The target is a DUF3243 domain-containing protein from Bacillales, with the sequence: MSILSDFQEWKNFLSQRVNQAEGMGMNQETINELAYQIGDYLAQGVNPENQQEKLLKELWSVANEEEQRTIAGLMVKMVNDGKK

The starting design is a 76-residue minibinder: MTVKEILRREAEEVFALEGEEGSEEAEKRIERLVEIAFSFIEKNFGDASEEGKLKYANVVGNLSASLFFYFRFFFQ

Predicted complex (target, then binder):
Amino acid sequence: MSILSDFQEWKNFLSQRVNQAEGMGMNQETINELAYQIGDYLAQGVNPENQQEKLLKELWSVANEEEQRTIAGLMVKMVNDGKK
Amino acid sequence: MTVKEILRREAEEVFALEGEEGSEEAEKRIERLVEIAFSFIEKNFGDASEEGKLKYANVVGNLSASLFFYFRFFFQ
């Protein structure tokens, strides 16, 4: 059972971690690079099971590397935008 | 503690928050996340002092595991 089961709670939790990384000097481009590698790991090792999650996974699967990096950057940007 | 030991500790904390600690599947995922985070630190902060890398490990380990669950929310 997840302690952070609500999507909004996960966004807030991740926003705090992104802020910590920025506070130690990681710029947004560096954070986005880590996000890309995590997304790519998930795309390789995880099969789709849910209809709602299908859209993002399908986008990733048809995207090339440059597009995948853009998707990852937008995902991180959503977290920071929700902070404000 | 070494860079990898800190990375593992931080990832384990996030997995515990998600309630997924202790399983064989969780251990395999934590190992992979530690490898990703370690390679990331070496690529982006490879010329930092050992103490500097340990400080990066505290944040990067937690961040990488947090990103994993955030993205998984959309990929599963």

The site is a largely helical, hydrophobic surface. The binder's third helix lies along target Phe7, Leu14, Leu34, Ile38, Leu42 and Met75, its second helix covers target Met26 and Tyr41, and its first reaches target Trp10 and Phe13. All the complexes here are modeled, so structures and binding outcomes alike are predictions, not measurements.

Each step mutates the parent, meaning the best design so far. What does Leu67Asp + Phe75Leu do to the starting design? Predicted binding stays about the same, and neither mutation is kept. In the third helix, Asp67 retains target Ala35 and Ile38 but gives up Leu14 and Leu34, while Leu75 trades a hydrophobic patch for target Gln52. A charge among nonpolar side chains is usually costly, and the contacts do not explain why these changes are tolerated.

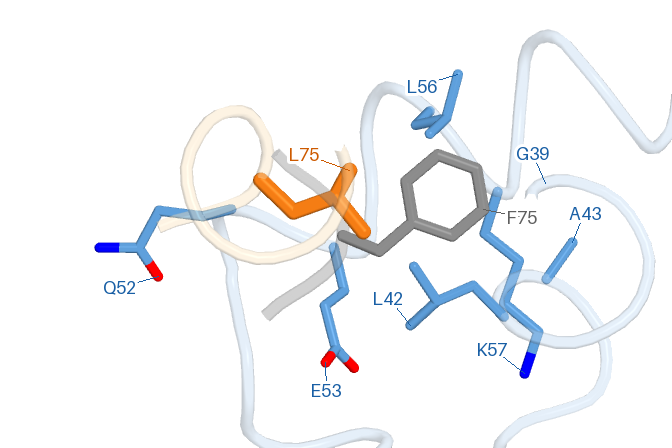
Phe75Leu is shown with the old side chain gray, the new one orange, and target residues, including Leu42, Gln52 and Leu56, blue. Throughout, dashed lines are the polar contacts of just the one model drawn; the text counts only contacts that most of the models share.

Does Lys55Arg, early in the third helix, make a difference? It is computed to be neutral, so the parent stands. Both side chains are positively charged, and each only grazes target Met24.

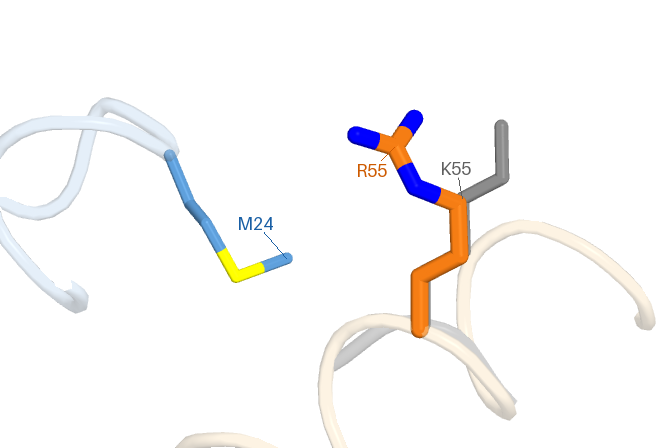
Lys55Arg appears beside target Met24.

How does Phe40Tyr + Ser66Phe fare? The model sees little change, and the pair is dropped. Tyr40, in the second helix, adds a hydrogen bond to the backbone of target Thr30, and Phe66, in the third, reaches target Arg17 as well as Phe13. Lost contacts from binder Ile36 and Ser64 to target Ile38 and Leu34 may offset these gains.

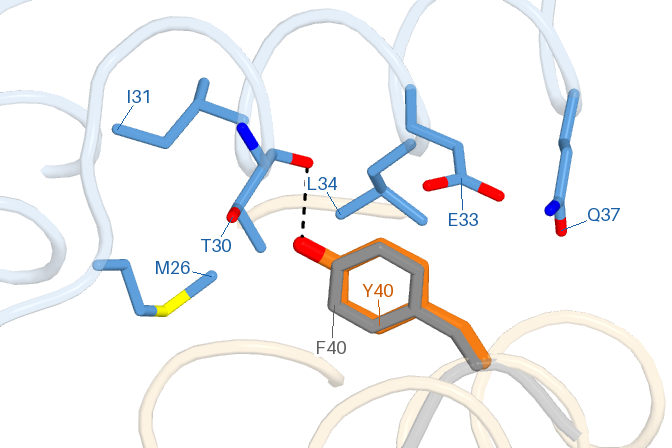
Phe40Tyr is drawn with target Met26, Thr30, Glu33 and Leu34.

What follows from Ala37Ser + Phe74Ala? This pair is predicted to boost binding and makes the new parent. Binder position 37, in the second helix, has no lasting target contact in either form. Ala74 still meets target Phe7 and Met75 but leaves Leu56, while binder Phe75 shifts away from target Leu42, Ala43 and Trp60, and binder Gln76 finds target Gln52. Less bulk may let the end of the third helix settle differently, though neither mutation can be credited alone.

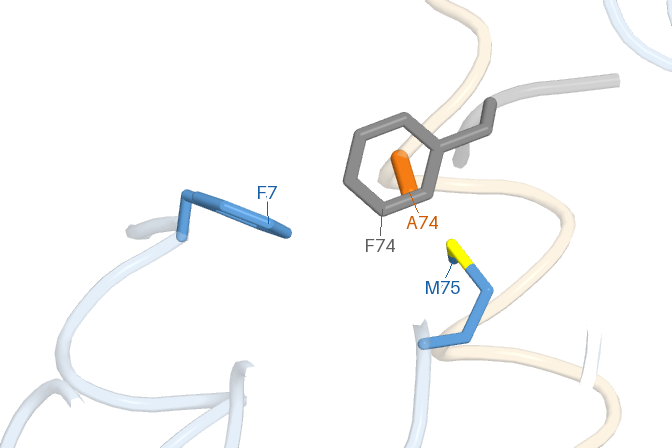
Phe74Ala is seen near target Phe7 and Met75, with the old binder overlaid on the new pose.

What happens with Tyr70Leu? It is expected to hurt, so the tyrosine stays. From the third helix, Tyr70 touches target Phe7, Leu14, Met75 and Val79 and hydrogen-bonds to the Met75 backbone. Leucine picks up target Trp10 but loses Phe7 and that bond, suggesting that the ring's reach and its hydroxyl offer more than hydrophobicity alone.

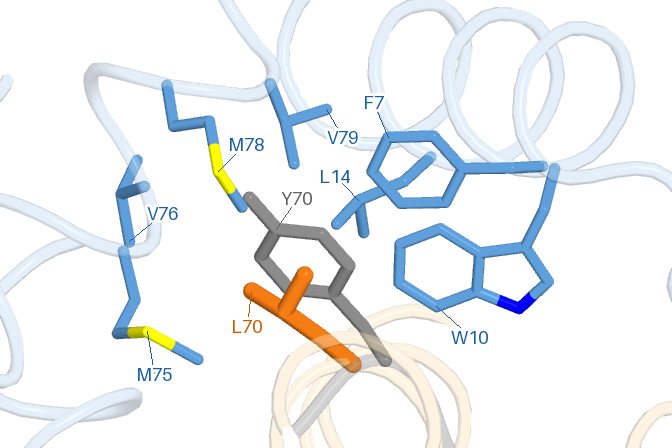
Tyr70Leu sits among target Phe7, Trp10, Leu14, Met75 and Val79.

And Arg32Met + Ile36Val, in the second helix? By the model, this variant is less likely to bind, and it is discarded. Both positions still meet target Tyr41, but the shorter Val36 no longer reaches target Ile38. That gap could contribute, as could removing a positive charge beside an aromatic ring.

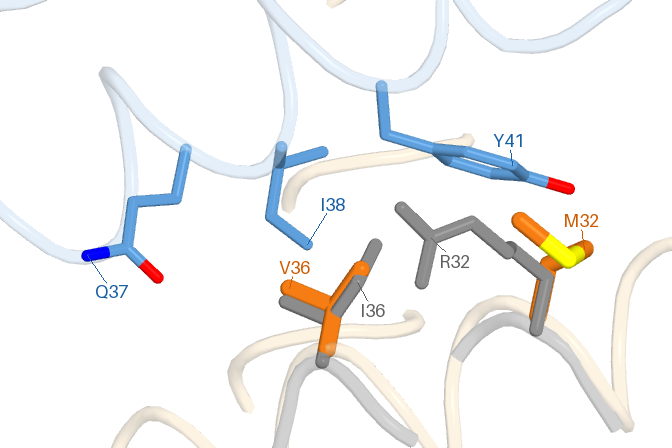
Arg32Met + Ile36Val is pictured with target Gln37, Ile38 and Tyr41.

What do the added hydroxyls of Phe45Tyr + Phe73Tyr do? They leave predicted binding much as it was and are not adopted. Tyr45, in the second helix, rests against target Met26 as phenylalanine does, while Tyr73, in the third, keeps target Trp10 but loses Ser5 and Phe7. Neither hydroxyl gains a hydrogen bond to the target.

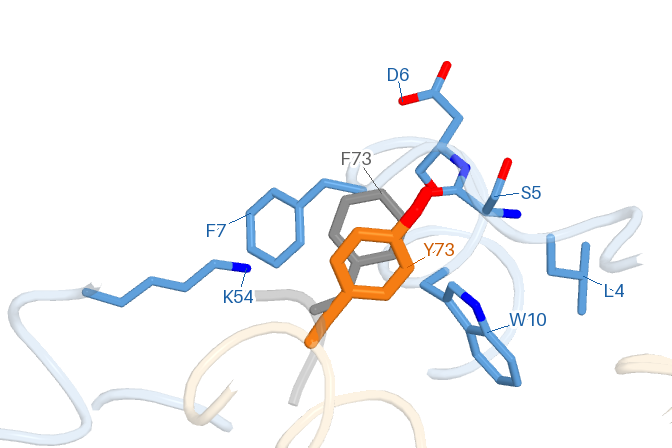
Phe73Tyr is shown near target Ser5, Phe7 and Trp10.

How about the same swap near the binder's tip, Phe75Tyr? It is expected neither to help nor to hurt, and the parent remains. The residue leaves target Leu55, Leu56 and Leu59 for Gln52, to which its backbone hydrogen-bonds. New contacts from binder Phe71 to target Ile38 and Leu56 may help balance the trade.

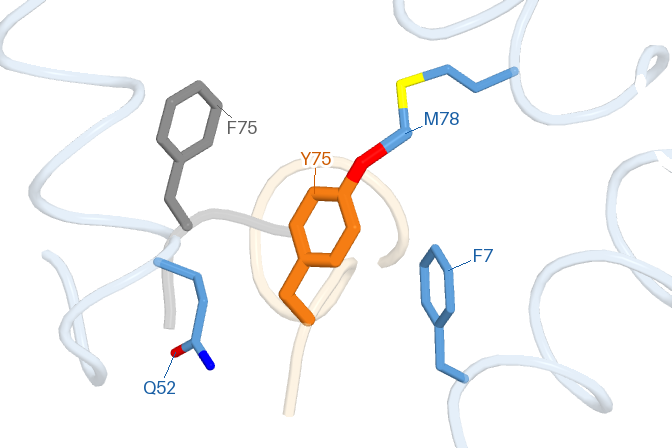
Phe75Tyr appears with target Phe7, Gln52 and Met78, the old binder superimposed on the new pose.

Where does Arg32Ile + Lys55Phe lead? The step is computed to be unfavorable and is set aside. Ile32 still touches target Tyr41, and Phe55 makes fuller contact with target Met24, so no lost contact explains it. A second setback on replacing binder Arg32 hints that the arginine matters, but each time another mutation accompanies it.

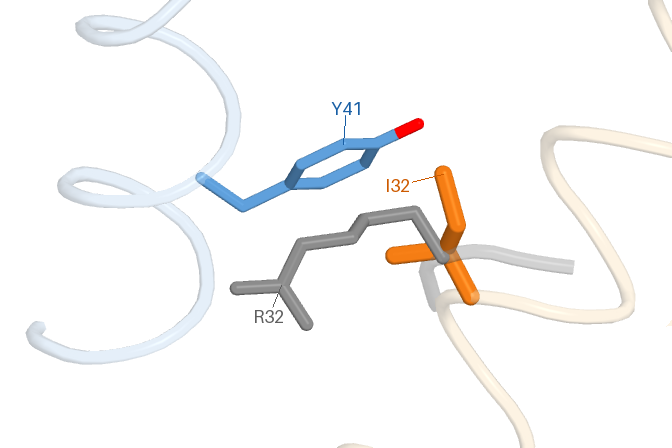
Arg32Ile is drawn beside target Tyr41.

Does Phe71Tyr, in the third helix, shift the balance? The prediction is essentially unchanged, so binder Phe71 stays. Tyrosine hydrogen-bonds to the backbone of target Ala35 and adds Ile38 and Leu56 while losing Ala72. This pocket seems to accept either ring, with no clear reward for the extra bond.

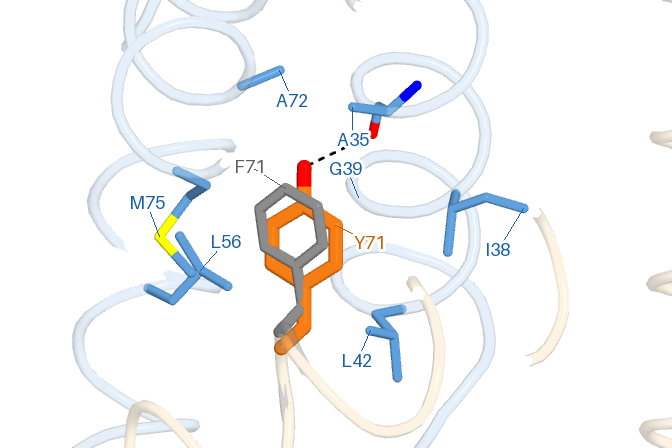
Phe71Tyr lies among target Ala35, Ile38, Leu42, Leu56 and Met75.

What comes of Arg29Lys? Its computed effect is negligible, and it is not retained. Binder Arg29, in the second helix, forms a salt bridge with target Glu53, whereas lysine merely brushes target Tyr41. The bridge apparently contributes little.

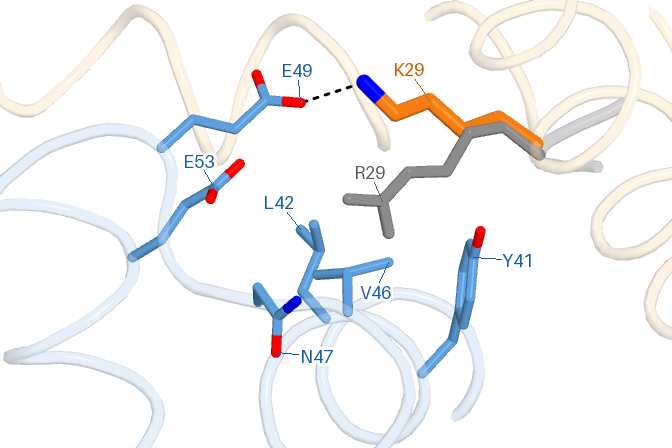
Arg29Lys is pictured near target Tyr41 and Glu53.

How does the interface respond to Phe40His? Predicted binding holds roughly level, and the parent keeps its phenylalanine. The smaller, more polar ring stays against target Thr30, Glu33 and Leu34 but lets go of Met26. Nearby, binder Asn44 and Phe45 pick up target Thr30, which may compensate. This partly polar patch appears to accommodate several kinds of ring.

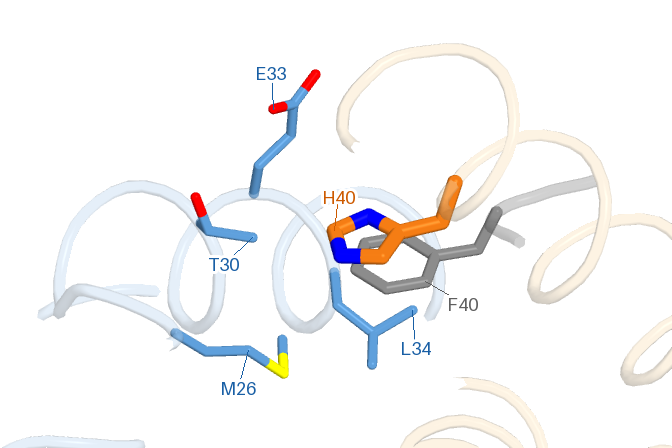
Phe40His is seen with target Met26, Thr30, Glu33 and Leu34.

What if binder position 29 takes a large ring, as in Arg29Trp? The variant is about as likely to bind, by the model, and the parent holds. Trp29 exchanges the salt bridge to target Glu53 for contact with target Val46, further suggesting a permissive position.

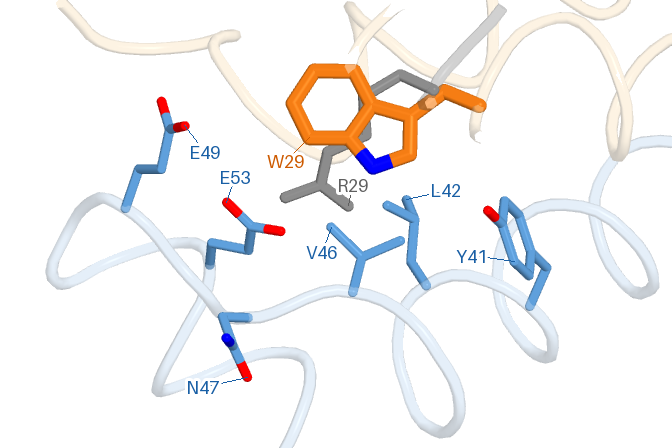
Arg29Trp is shown with target Tyr41, Val46 and Glu53.

Does the extra methyl of Ser64Thr matter? It is predicted to make no real difference and is left behind. From the middle of the third helix, serine touches target Leu34 and Ile38, while threonine touches only Ile38. Both place a hydroxyl beside a nonpolar surface.

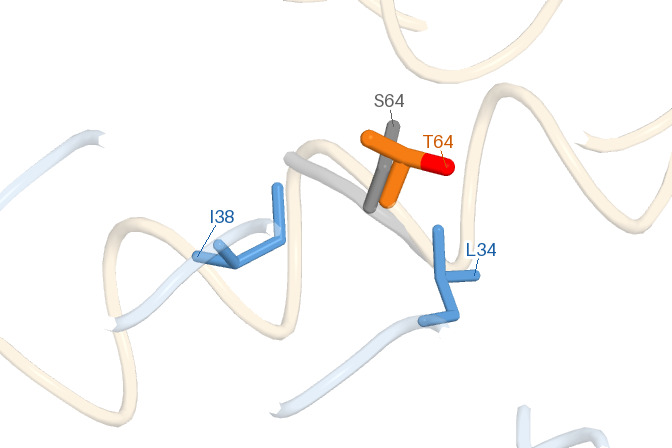
Ser64Thr appears next to target Leu34 and Ile38.

What does Tyr56Pro bring? The step is computed to be neutral, so the tyrosine remains. Proline still touches target Met24, and binder Phe45 now joins it there. Proline often disrupts helices, but this position lies near the start of the third helix, where it is probably easier to accommodate.

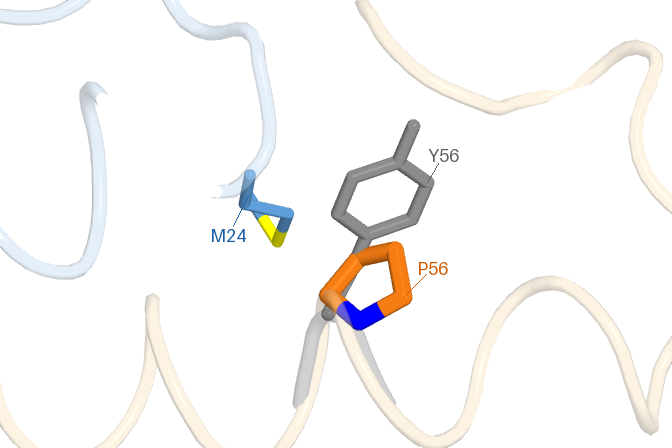
Tyr56Pro is drawn beside target Met24.

How does Glu18Ala + Ser64Ala turn out? It is expected to help, and both mutations enter the new parent. In the first helix, Ala18 gives up a hydrogen bond to target Trp10 but still rests against it, and neighboring binder Leu17 gains a backbone-to-backbone hydrogen bond with target Leu4. Ala64 keeps target Leu34 and releases Ile38, which binder Phe71 now touches. Removing polar groups beside hydrophobic residues may lower the cost of shedding water, although the share of each mutation is unknown.

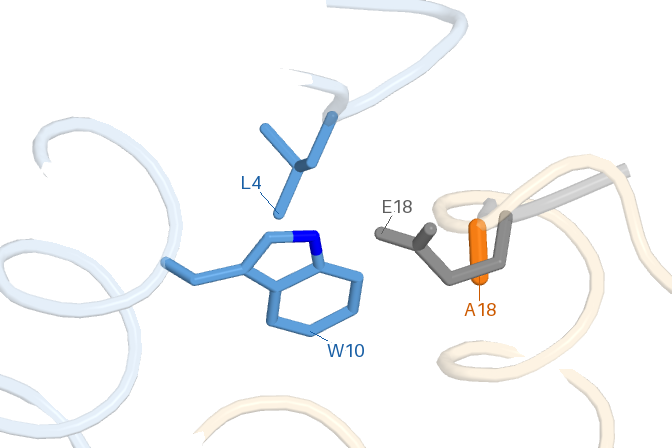
Glu18Ala is pictured with target Leu4 and Trp10.

What is the effect of Arg32Met + Phe71Lys? The pair is predicted to diminish binding and is rejected. Met32 remains against target Tyr41. Binder Phe71 sits among target Ala35, Ile38, Gly39, Leu42 and Met75, and of these lysine keeps only Leu42. Trading a well-surrounded ring for a charged chain is a plausible cause, but the loss of Arg32 again clouds the reading.

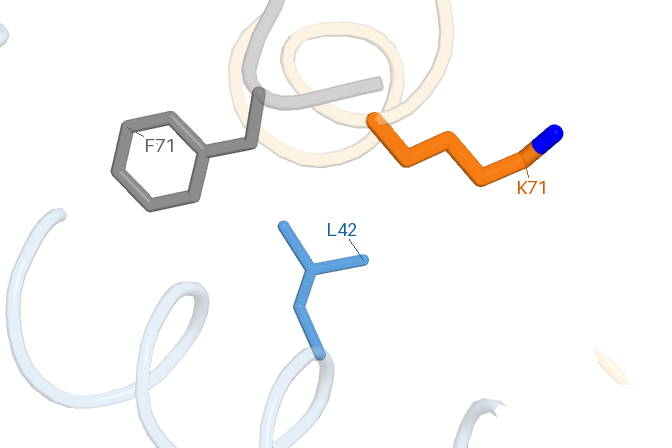
Phe71Lys is shown near target Leu42, with the old binder laid over the new pose.

And what about Phe73Ala? It is computed to be favorable and is carried into the parent. The phenylalanine leans on target Trp10, whereas alanine meets target Phe7. Elsewhere, binder Arg29 regains its salt bridge with target Glu53, binder Phe75 gains target Leu55, and binder Phe71 swaps target Ile38 for Ala72. Here a single mutation earns the credit, perhaps because trimming the ring lets its neighbors seat better.

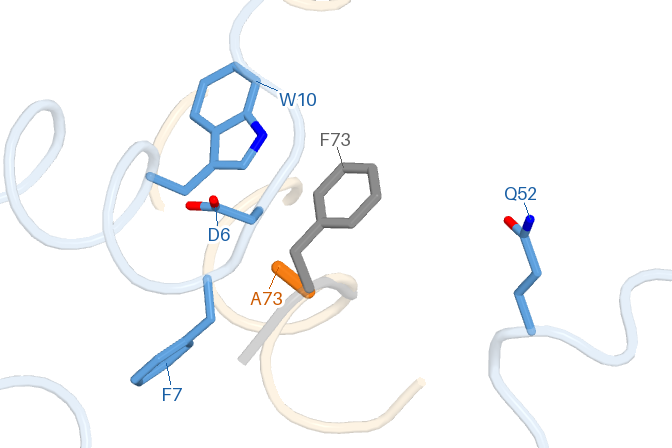
Phe73Ala appears with target Asp6, Phe7, Trp10 and Gln52.

Does Phe68Met, also in the third helix, alter the picture? Expected binding is much the same, and the mutation is not taken up. Methionine keeps target Leu42 and exchanges Tyr41 for Ile38, while binder Leu33 also loses target Tyr41. A flexible hydrophobic chain seems able to stand in for the ring.

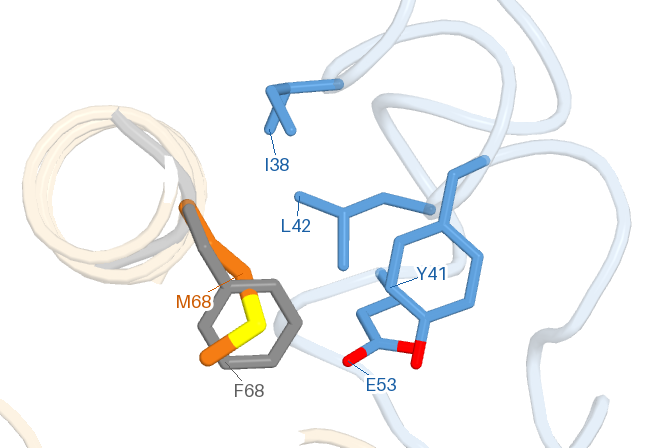
Phe68Met lies near target Ile38, Tyr41 and Leu42.

The best design overall carries Glu18Ala + Ala37Ser + Ser64Ala + Phe73Ala + Phe74Ala. It is predicted to bind far better than the starting design, and its interface is modeled with confidence. Its sequence is: MTVKEILRREAEEVFALAGEEGSEEAEKRIERLVEISFSFIEKNFGDASEEGKLKYANVVGNLAASLFFYFRAAFQ

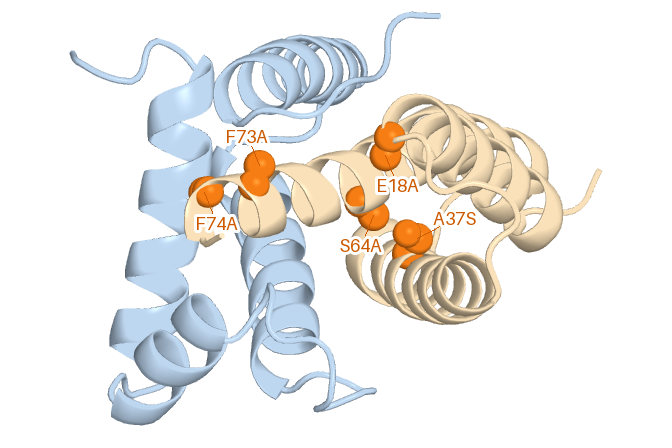
The whole final complex is shown with the target pale blue, the binder pale orange, and side chains that differ from the start as orange spheres.

Against this target, the predictions favor a hydrophobic third helix that mixes large anchors with small neighbors. Binder Leu63, Leu67, Phe68, Tyr70, Phe71 and Phe75 supply much of the contact. Tyr70 has the clearest support, with its ring among nonpolar residues and a hydrogen bond to the backbone of target Met75. Binder position 71 suits either phenylalanine or tyrosine. Alanine is favored at binder position 73 and, on the evidence of paired mutations only, at 18, 64 and 74. In the second helix, binder Arg32 and Ile36 are worth keeping against target Tyr41, though neither is tested alone.

Binder positions 29, 40, 56, 68 and 75 tolerate the substitutions tried, and adding a hydroxyl to a phenylalanine brings no clear predicted gain. The predictions argue against replacing binder Tyr70 with leucine and, less directly, against putting lysine at position 71 or giving up Arg32 for a nonpolar side chain.